Variants of a minibinder against eukaryotic translation initiation factor 1

The starting design was a 76-residue minibinder of helices and strands, with no reliably defined position on its target, eukaryotic translation initiation factor 1 from Dictyostelia. All structures and changes in binding described here were computed, not measured.

Target sequence: MSSIQNLNSADPFAEDSNLGGDSGISYVHIRIFQRSGRKAVTTVEGLPPKIDLKKILKHLKKSLNCNGNIVEEENLGMIIKLQGDKRKEIALFLIEEKISQKPSIKIHGF

Starting binder sequence: ETIIEKFYRVFELLKEKVPNNSYDIYENKDGNKVISIAMDKEPYMFVNVVIEDGELVLTGDDKEDFEELFKYLLAQ

In silico complex, binder last:
Amino acid sequence: MSSIQNLNSADPFAEDSNLGGDSGISYVHIRIFQRSGRKAVTTVEGLPPKIDLKKILKHLKKSLNCNGNIVEEENLGMIIKLQGDKRKEIALFLIEEKISQKPSIKIHGF
Amino acid sequence: ETIIEKFYRVFELLKEKVPNNSYDIYENKDGNKVISIAMDKEPYMFVNVVIEDGELVLTGDDKEDFEELFKYLLAQ
Repeated sequence: MSSIQNLNSADPFAEDSNLGGDSGISYVHIRIFQRSGRKAVTTVEGLPPKIDLKKILKHLKKSLNCNGNIVEEENLGMIIKLQGDKRKEIALFLIEEKISQKPSIKIHGF
Repeated sequence: ETIIEKFYRVFELLKEKVPNNSYDIYENKDGNKVISIAMDKEPYMFVNVVIEDGELVLTGDDKEDFEELFKYLLAQ
């Protein structure tokens, strides 16, 4: 076998101690947050740091006809928030614009 | 004062009088201008100001929480 495993999976502190998962697979996470009743907010975190979040937000607000902003969350960094459940639409946008690829996108909350 | 002039005046008043929110003007799918108001901190509320039938109107999921402020701004 020519493959060599250099990762030490038996060291839980090396894996679990990484802040924000920067040493693991880099994913874009798309989540839904129900505030009350039928009020929902979709969040997008983990976009590459070179991506212009303001430009993305502007496009999403226009194309999805919804409100949104960019906020700094404690321990999560800069996050895009959009009014309503826009999980599928955002994932499609990221793929179509080649900002991310389908295997790198995690959609949560079904 | 035209409704368009009032629209932009309200936008400037919001930015001046109510800091710590994101304010932007964007064009929706129908080509209509919308003032986007989004809180930068919890509870992360969303409200819009649009022009309907010659008047400025609040829309959005959290409009009820902004009605008193909006009435104040319109009186300016």

Candidate 1. The combined effect of p.Ser22Leu, p.Asp61Leu and p.Asp62Glu was to weaken the predicted interaction. Two polar side chains, in the binder's first strand and a loop, became hydrophobic, and a loop acid grew longer. Neither design docked convincingly, so contacts offered no explanation. The start remained the running best.

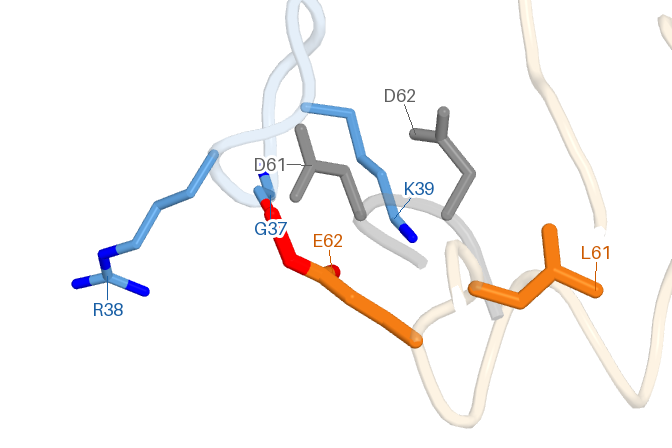
Replacements p.Asp61Leu and p.Asp62Glu near target Gly37, Arg38 and Lys39, with the old binder laid onto the new pose, old side chains gray, new ones orange and target residues blue. Dashes in these pictures mark polar contacts in a single prediction; a bond that most other predictions lack is treated as absent in the text.

Candidate 2. The binder bearing p.Asn28Leu and p.Phe46Pro was predicted to engage the target less tightly than the running best. Its placement was still uncertain. Proline lacks a backbone amide hydrogen and may have disturbed the binder's third strand.

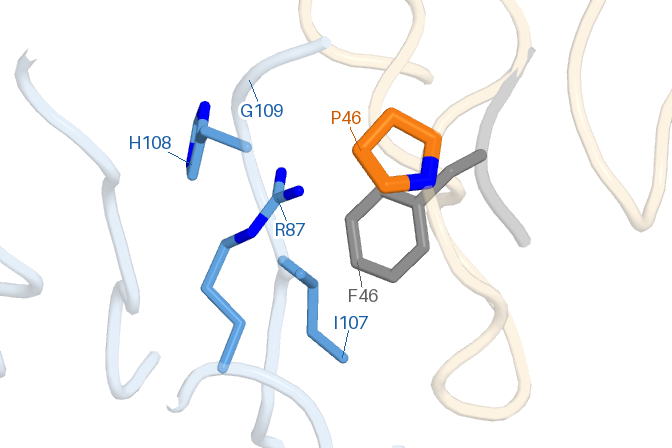
Replacement p.Phe46Pro near target Arg87, Ile107 and His108, with the old binder laid onto the new pose.

Candidate 3. The p.Ser22Glu and p.Ile25Ala variant, modelled with the target, seemed a stronger binder and became the running best. A defined pose appeared, with binder Glu22 resting against target Asn69. Ala25, also in the binder's first strand, made no lasting contact, so any contribution from it was probably indirect.

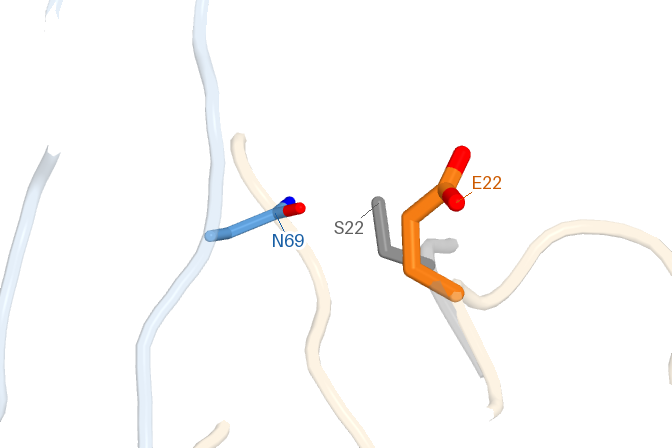
Replacement p.Ser22Glu beside target Asn69.

Candidate 4. With p.Glu22Gly, p.Asp24Gly and p.Tyr26Gln, the predicted grip was far worse. In the running best, binder Glu22 met target Asn69, Asp24 formed salt bridges with Lys58 and Lys61 on a target helix, and Tyr26 lay against target Lys61 and Lys62. The candidate had no dependable pose, plausibly because it lost charge pairing and aromatic packing while the glycines loosened the strand.

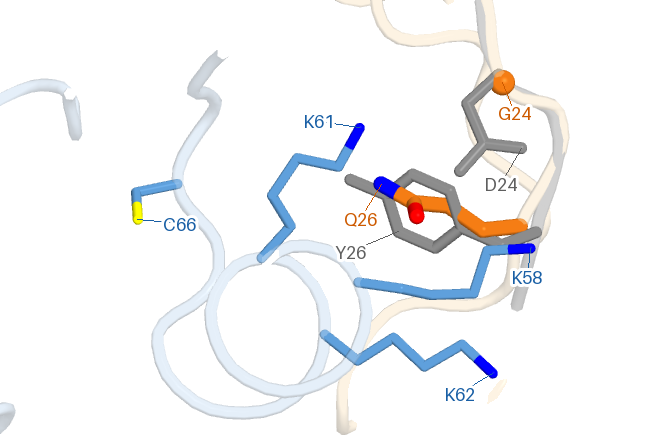
Replacements p.Asp24Gly and p.Tyr26Gln, laid onto the earlier pose near target Lys58, Lys61 and Lys62.

Candidate 5. The binder bearing p.Lys29Leu, p.Phe46Ser and p.Asp62Tyr was expected to stick far worse than the running best. Binder Lys29 had shared a backbone hydrogen bond with target Lys62, Phe46 had covered target Asn67, Gly68 and Gln83, and Asp62 had paired with target Arg35 and Lys39. Losing the flat ring and the acid may explain why the pose became uncertain.

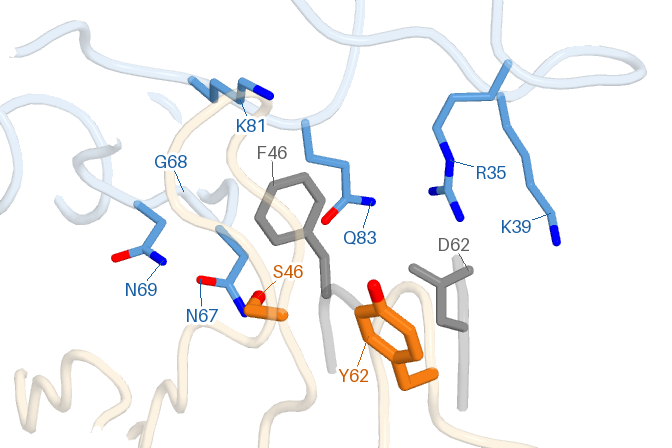
Replacements p.Phe46Ser and p.Asp62Tyr, laid onto the earlier pose near target Arg35, Lys39, Asn67 and Gln83.

Candidate 6. Together, p.Lys29Asp and p.Tyr44Met strengthened the predicted interaction, and both loop replacements were carried forward. Binder Asp29 kept the backbone bond to target Lys62 and also leaned against that residue. Binder Met44 retained a backbone bond to target Arg35, while its flexible, nonpolar side chain packed against target Lys81, to which tyrosine had hydrogen-bonded. Binder Asn28 and Pro43 gained contact with target Lys62 and Arg35, respectively, suggesting a closer fit.

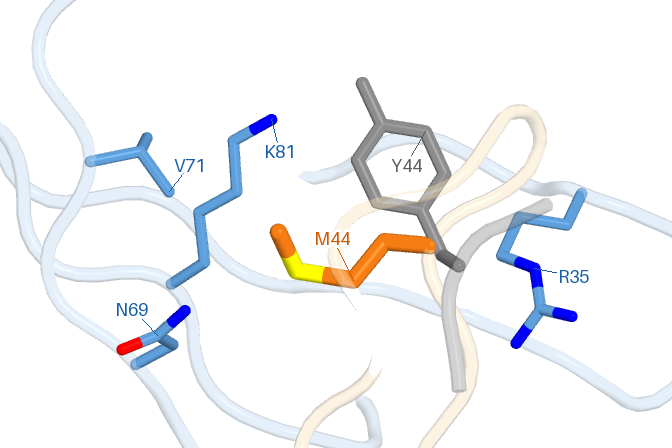
Replacement p.Tyr44Met among target Arg35, Asn69, Val71 and Lys81.

Candidate 7. The binder bearing p.Tyr26Asp and p.Phe46Asn was computed to engage far less tightly than the running best. Small polar groups replaced the rings that had covered the target's helical lysines and its surface around Gly68. No clear pose remained, consistent with a need for broad packing at one or both sites.

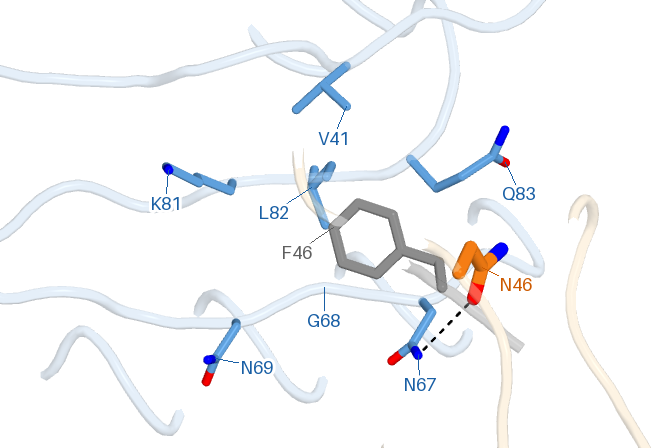
Replacement p.Phe46Asn near target Asn67, Gly68 and Gln83.

Candidate 8. The p.Asp24Glu, p.Asp29Glu and p.Phe46Tyr variant appeared in the model to be a weaker binder. Binder Glu24 preserved the salt bridges, and Tyr46 kept the ring's packing while adding a hydrogen bond to target Asn69. However, binder Glu29 lacked the backbone bond to target Lys62, and Glu22 no longer rested on target Asn69. These losses may have outweighed the new bond.

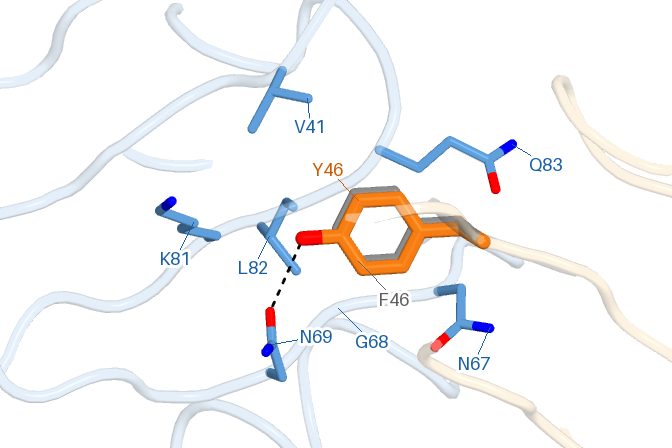
Replacement p.Phe46Tyr near target Asn67, Gly68, Asn69 and Gln83.

Candidate 9. With p.Asp24Glu, p.Ala38Ser and p.Met39Gln, the binder was predicted to grip better and became the running best. Its Glu24 still paired with target Lys58 and Lys61, while Ser38 and Gln39, in its second strand, only grazed the target around Asn69. Binder Asp40 gained packing against target Val71, and Met44 against target Arg35, as binder Glu22 and Pro43 lost theirs. This exchange singled out no cause.

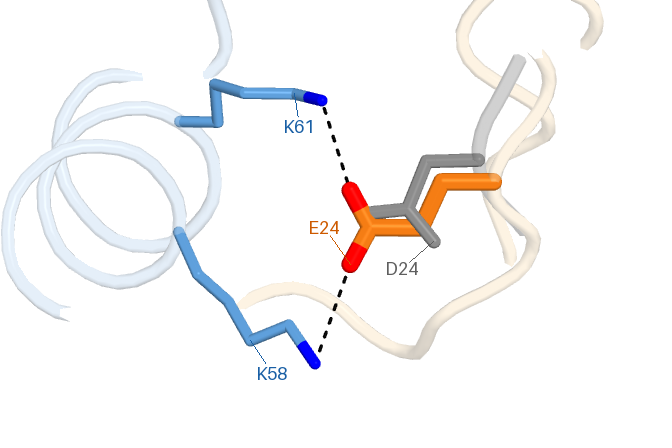
Replacement p.Asp24Glu beside target Lys58 and Lys61.

Candidate 10. The binder bearing p.Glu24Asp, p.Asp29Lys and p.Ser38Ala was expected to stick better than the running best and took its place. All three restored starting residues. Binder Asp24 kept the salt bridges, and Lys29 kept the backbone bond and contact with target Ser63. Binder Ala38 settled against target Asn69, which serine had merely brushed, so a methyl group perhaps fitted better there.

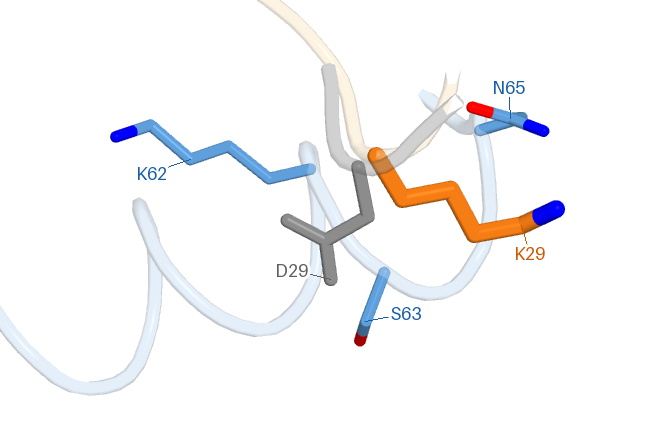
Replacement p.Asp29Lys near target Lys62, Ser63 and Asn65.

Candidate 11. The effect of p.Asp40Asn, p.Met44Ser and p.Phe46Val was to weaken the predicted interaction greatly, leaving no trustworthy pose. Binder Asp40 had sat near the like charge of target Glu73 but formed a salt bridge with target Lys81, which neutral asparagine could not make. Serine and valine probably also covered less of target Arg35 and the Gly68 surface, respectively.

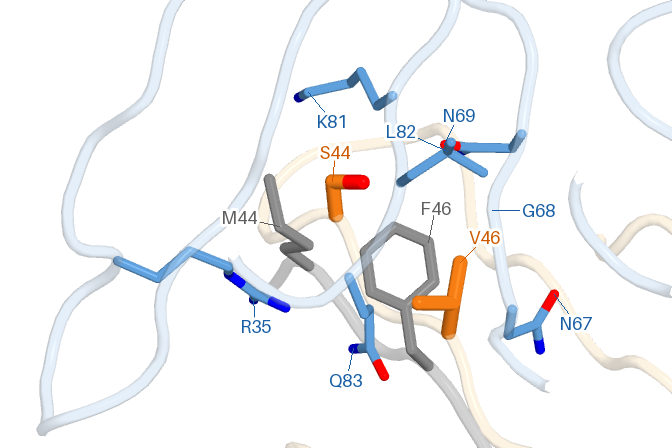
Replacements p.Met44Ser and p.Phe46Val near target Arg35, Asn67, Gly68 and Gln83.

Candidate 12. The binder bearing p.Glu22His, p.Ala38Ser and p.Val47Asn was predicted to engage far less tightly than the running best. Binder His22 packed against target Asn69, Ser38 only skimmed it, and Asn47 kept the backbone bond to target Asn67. Despite new contacts elsewhere, the salt bridges from binder Asp24 to target Lys58 and from binder Asp40 to target Lys81 disappeared. Asparagine suits strands less well than valine and may have unsettled the sheet.

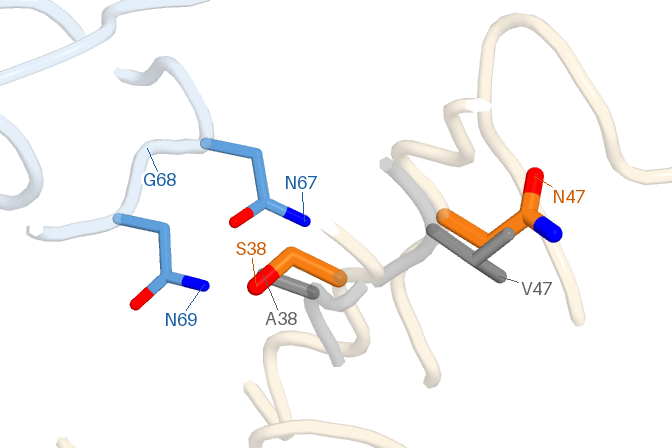
Replacements p.Ala38Ser and p.Val47Asn beside target Asn67, Gly68 and Asn69.

Candidate 13. The p.Lys29Ser and p.Asp62Gln variant, as modelled, seemed a much weaker binder. Binder Ser29 still hydrogen-bonded to the backbone of target Lys62, but neutral Gln62 on the binder lost the salt bridges to target Arg35 and Lys39. Binder Met44 also let go of that arginine. New contacts, including a salt bridge to it from binder Glu42, apparently did not compensate.

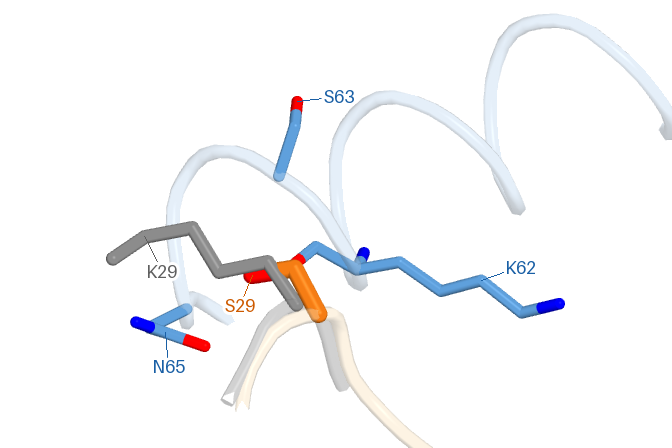
Replacement p.Lys29Ser near target Lys62, Ser63 and Asn65.

Candidate 14. With p.Ile37Val, p.Asn48Gln and p.Gly60Pro, the computed grip was far worse and the pose unresolved. Binder Asn48 and the backbone of binder Ile37 had both hydrogen-bonded to target Asn67. A longer amide may have spoiled that geometry, and proline may have strained the binder loop beside target Gln83.

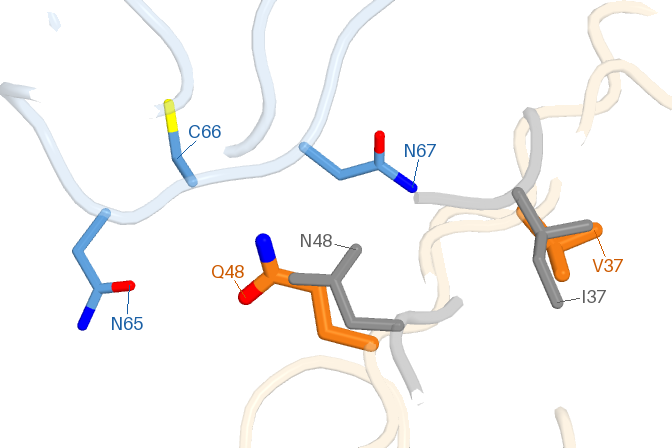
Replacements p.Ile37Val and p.Asn48Gln near target Asn65, Cys66 and Asn67.

Candidate 15. The binder bearing p.Glu22Asp, p.Asp40Pro and p.Leu73Ala was expected to stick worse than the running best. Binder position 22 stayed marginal, and position 73, in the second helix, made no steady contact either way. Binder Pro40 gave up the salt bridge to target Lys81 and scarcely reached target Val71, probably costing more than new contacts with target Asn65 returned.

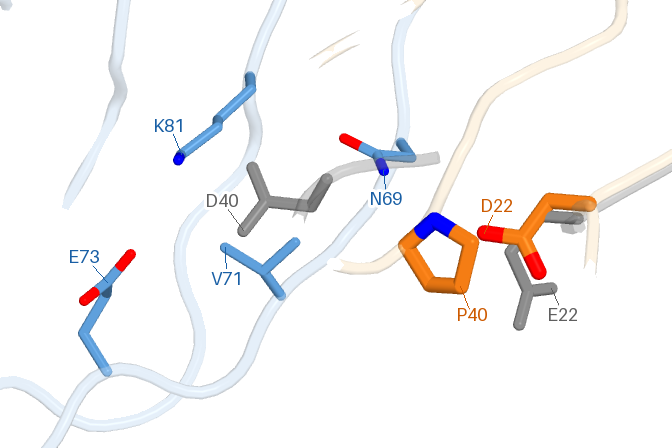
Replacements p.Glu22Asp and p.Asp40Pro near target Asn69, Val71, Glu73 and Lys81.

Candidate 16. Together, p.Glu22Ser, p.Ser36Val and p.Phe46Tyr sharply weakened the predicted interaction, and the binder could not be placed reliably. Valine lacked the hydroxyl with which binder Ser36 had bonded to target Lys61. Tyrosine at binder position 46 had allowed a defined pose in candidate 8, so it was unlikely to be the whole cause.

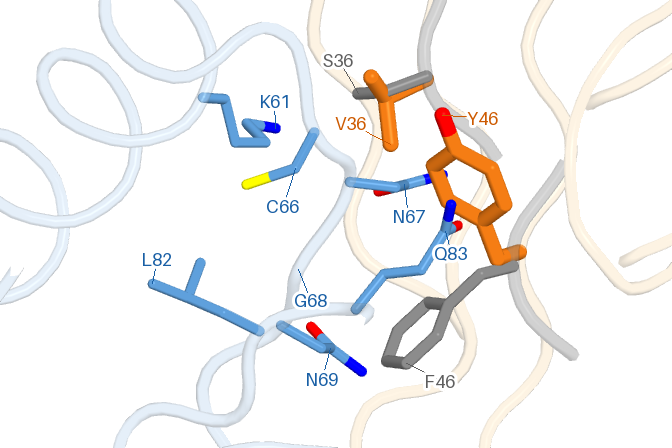
Replacements p.Ser36Val and p.Phe46Tyr, laid onto the earlier pose near target Lys61, Asn67, Gly68 and Gln83.

Candidate 17. The binder bearing p.Lys41Tyr and p.Asp61Leu was computed to engage far less tightly than the running best and found no settled pose. Binder Lys41 had hardly reached target Glu72, whereas binder Asp61 had made a backbone bond to target Lys39 and lain against it and target Gln83. Leucine was plausibly a poor match for that polar, positively charged site.

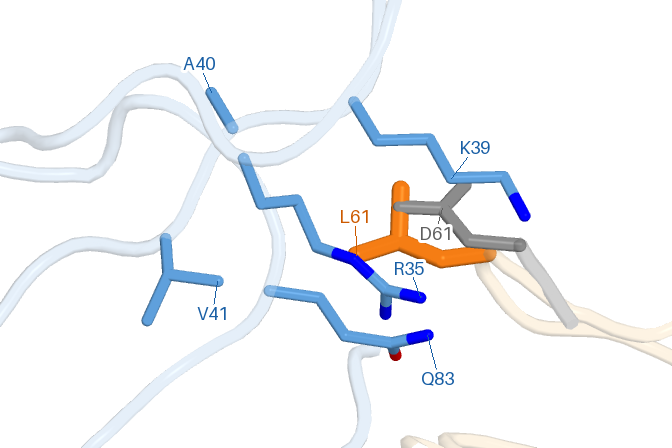
Replacement p.Asp61Leu near target Arg35, Lys39 and Gln83.

Candidate 10 was the best overall, with a confidently modelled interface and far better predicted binding than the start. Its net replacements were p.Ser22Glu, p.Ile25Ala, p.Met39Gln and p.Tyr44Met.

Final binder sequence: ETIIEKFYRVFELLKEKVPNNEYDAYENKDGNKVISIAQDKEPMMFVNVVIEDGELVLTGDDKEDFEELFKYLLAQ

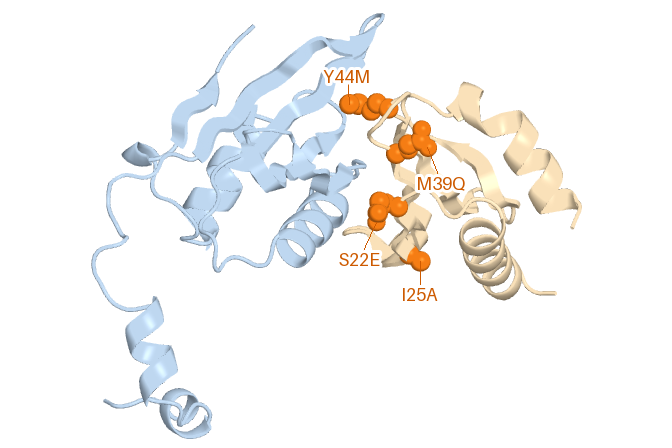
The whole final complex, with the target pale blue, the binder pale orange and side chains that differ from the start as orange spheres.

For this target, the predictions favored binder acids facing its basic patches: aspartate or glutamate at position 24 for target Lys58 and Lys61, Asp40 for target Lys81, and Asp61 and Asp62 for the region of target Arg35 and Lys39. They also favored broad packing, with binder Tyr26 across the helical lysines, Phe46 over target Asn67, Gly68 and Gln83, and Met44 against target Arg35, together with a compact Ala38 at target Asn69.

The favored hydrogen bonds ran from binder Ser36 to target Lys61, from binder Asn28 to target Asn65, and from binder Asn48 and the backbones of Ile37 and Val47 to target Asn67. Binder position 29 accepted either charge, suggesting that its backbone bond to target Lys62 mattered more. Because replacements always came in groups, each positional preference remained an inference. On the whole, the predictions disfavored neutralizing the interface acids, shrinking the rings at binder positions 26 and 46, and introducing glycine or proline into the contacting strands, or proline into the nearby loops.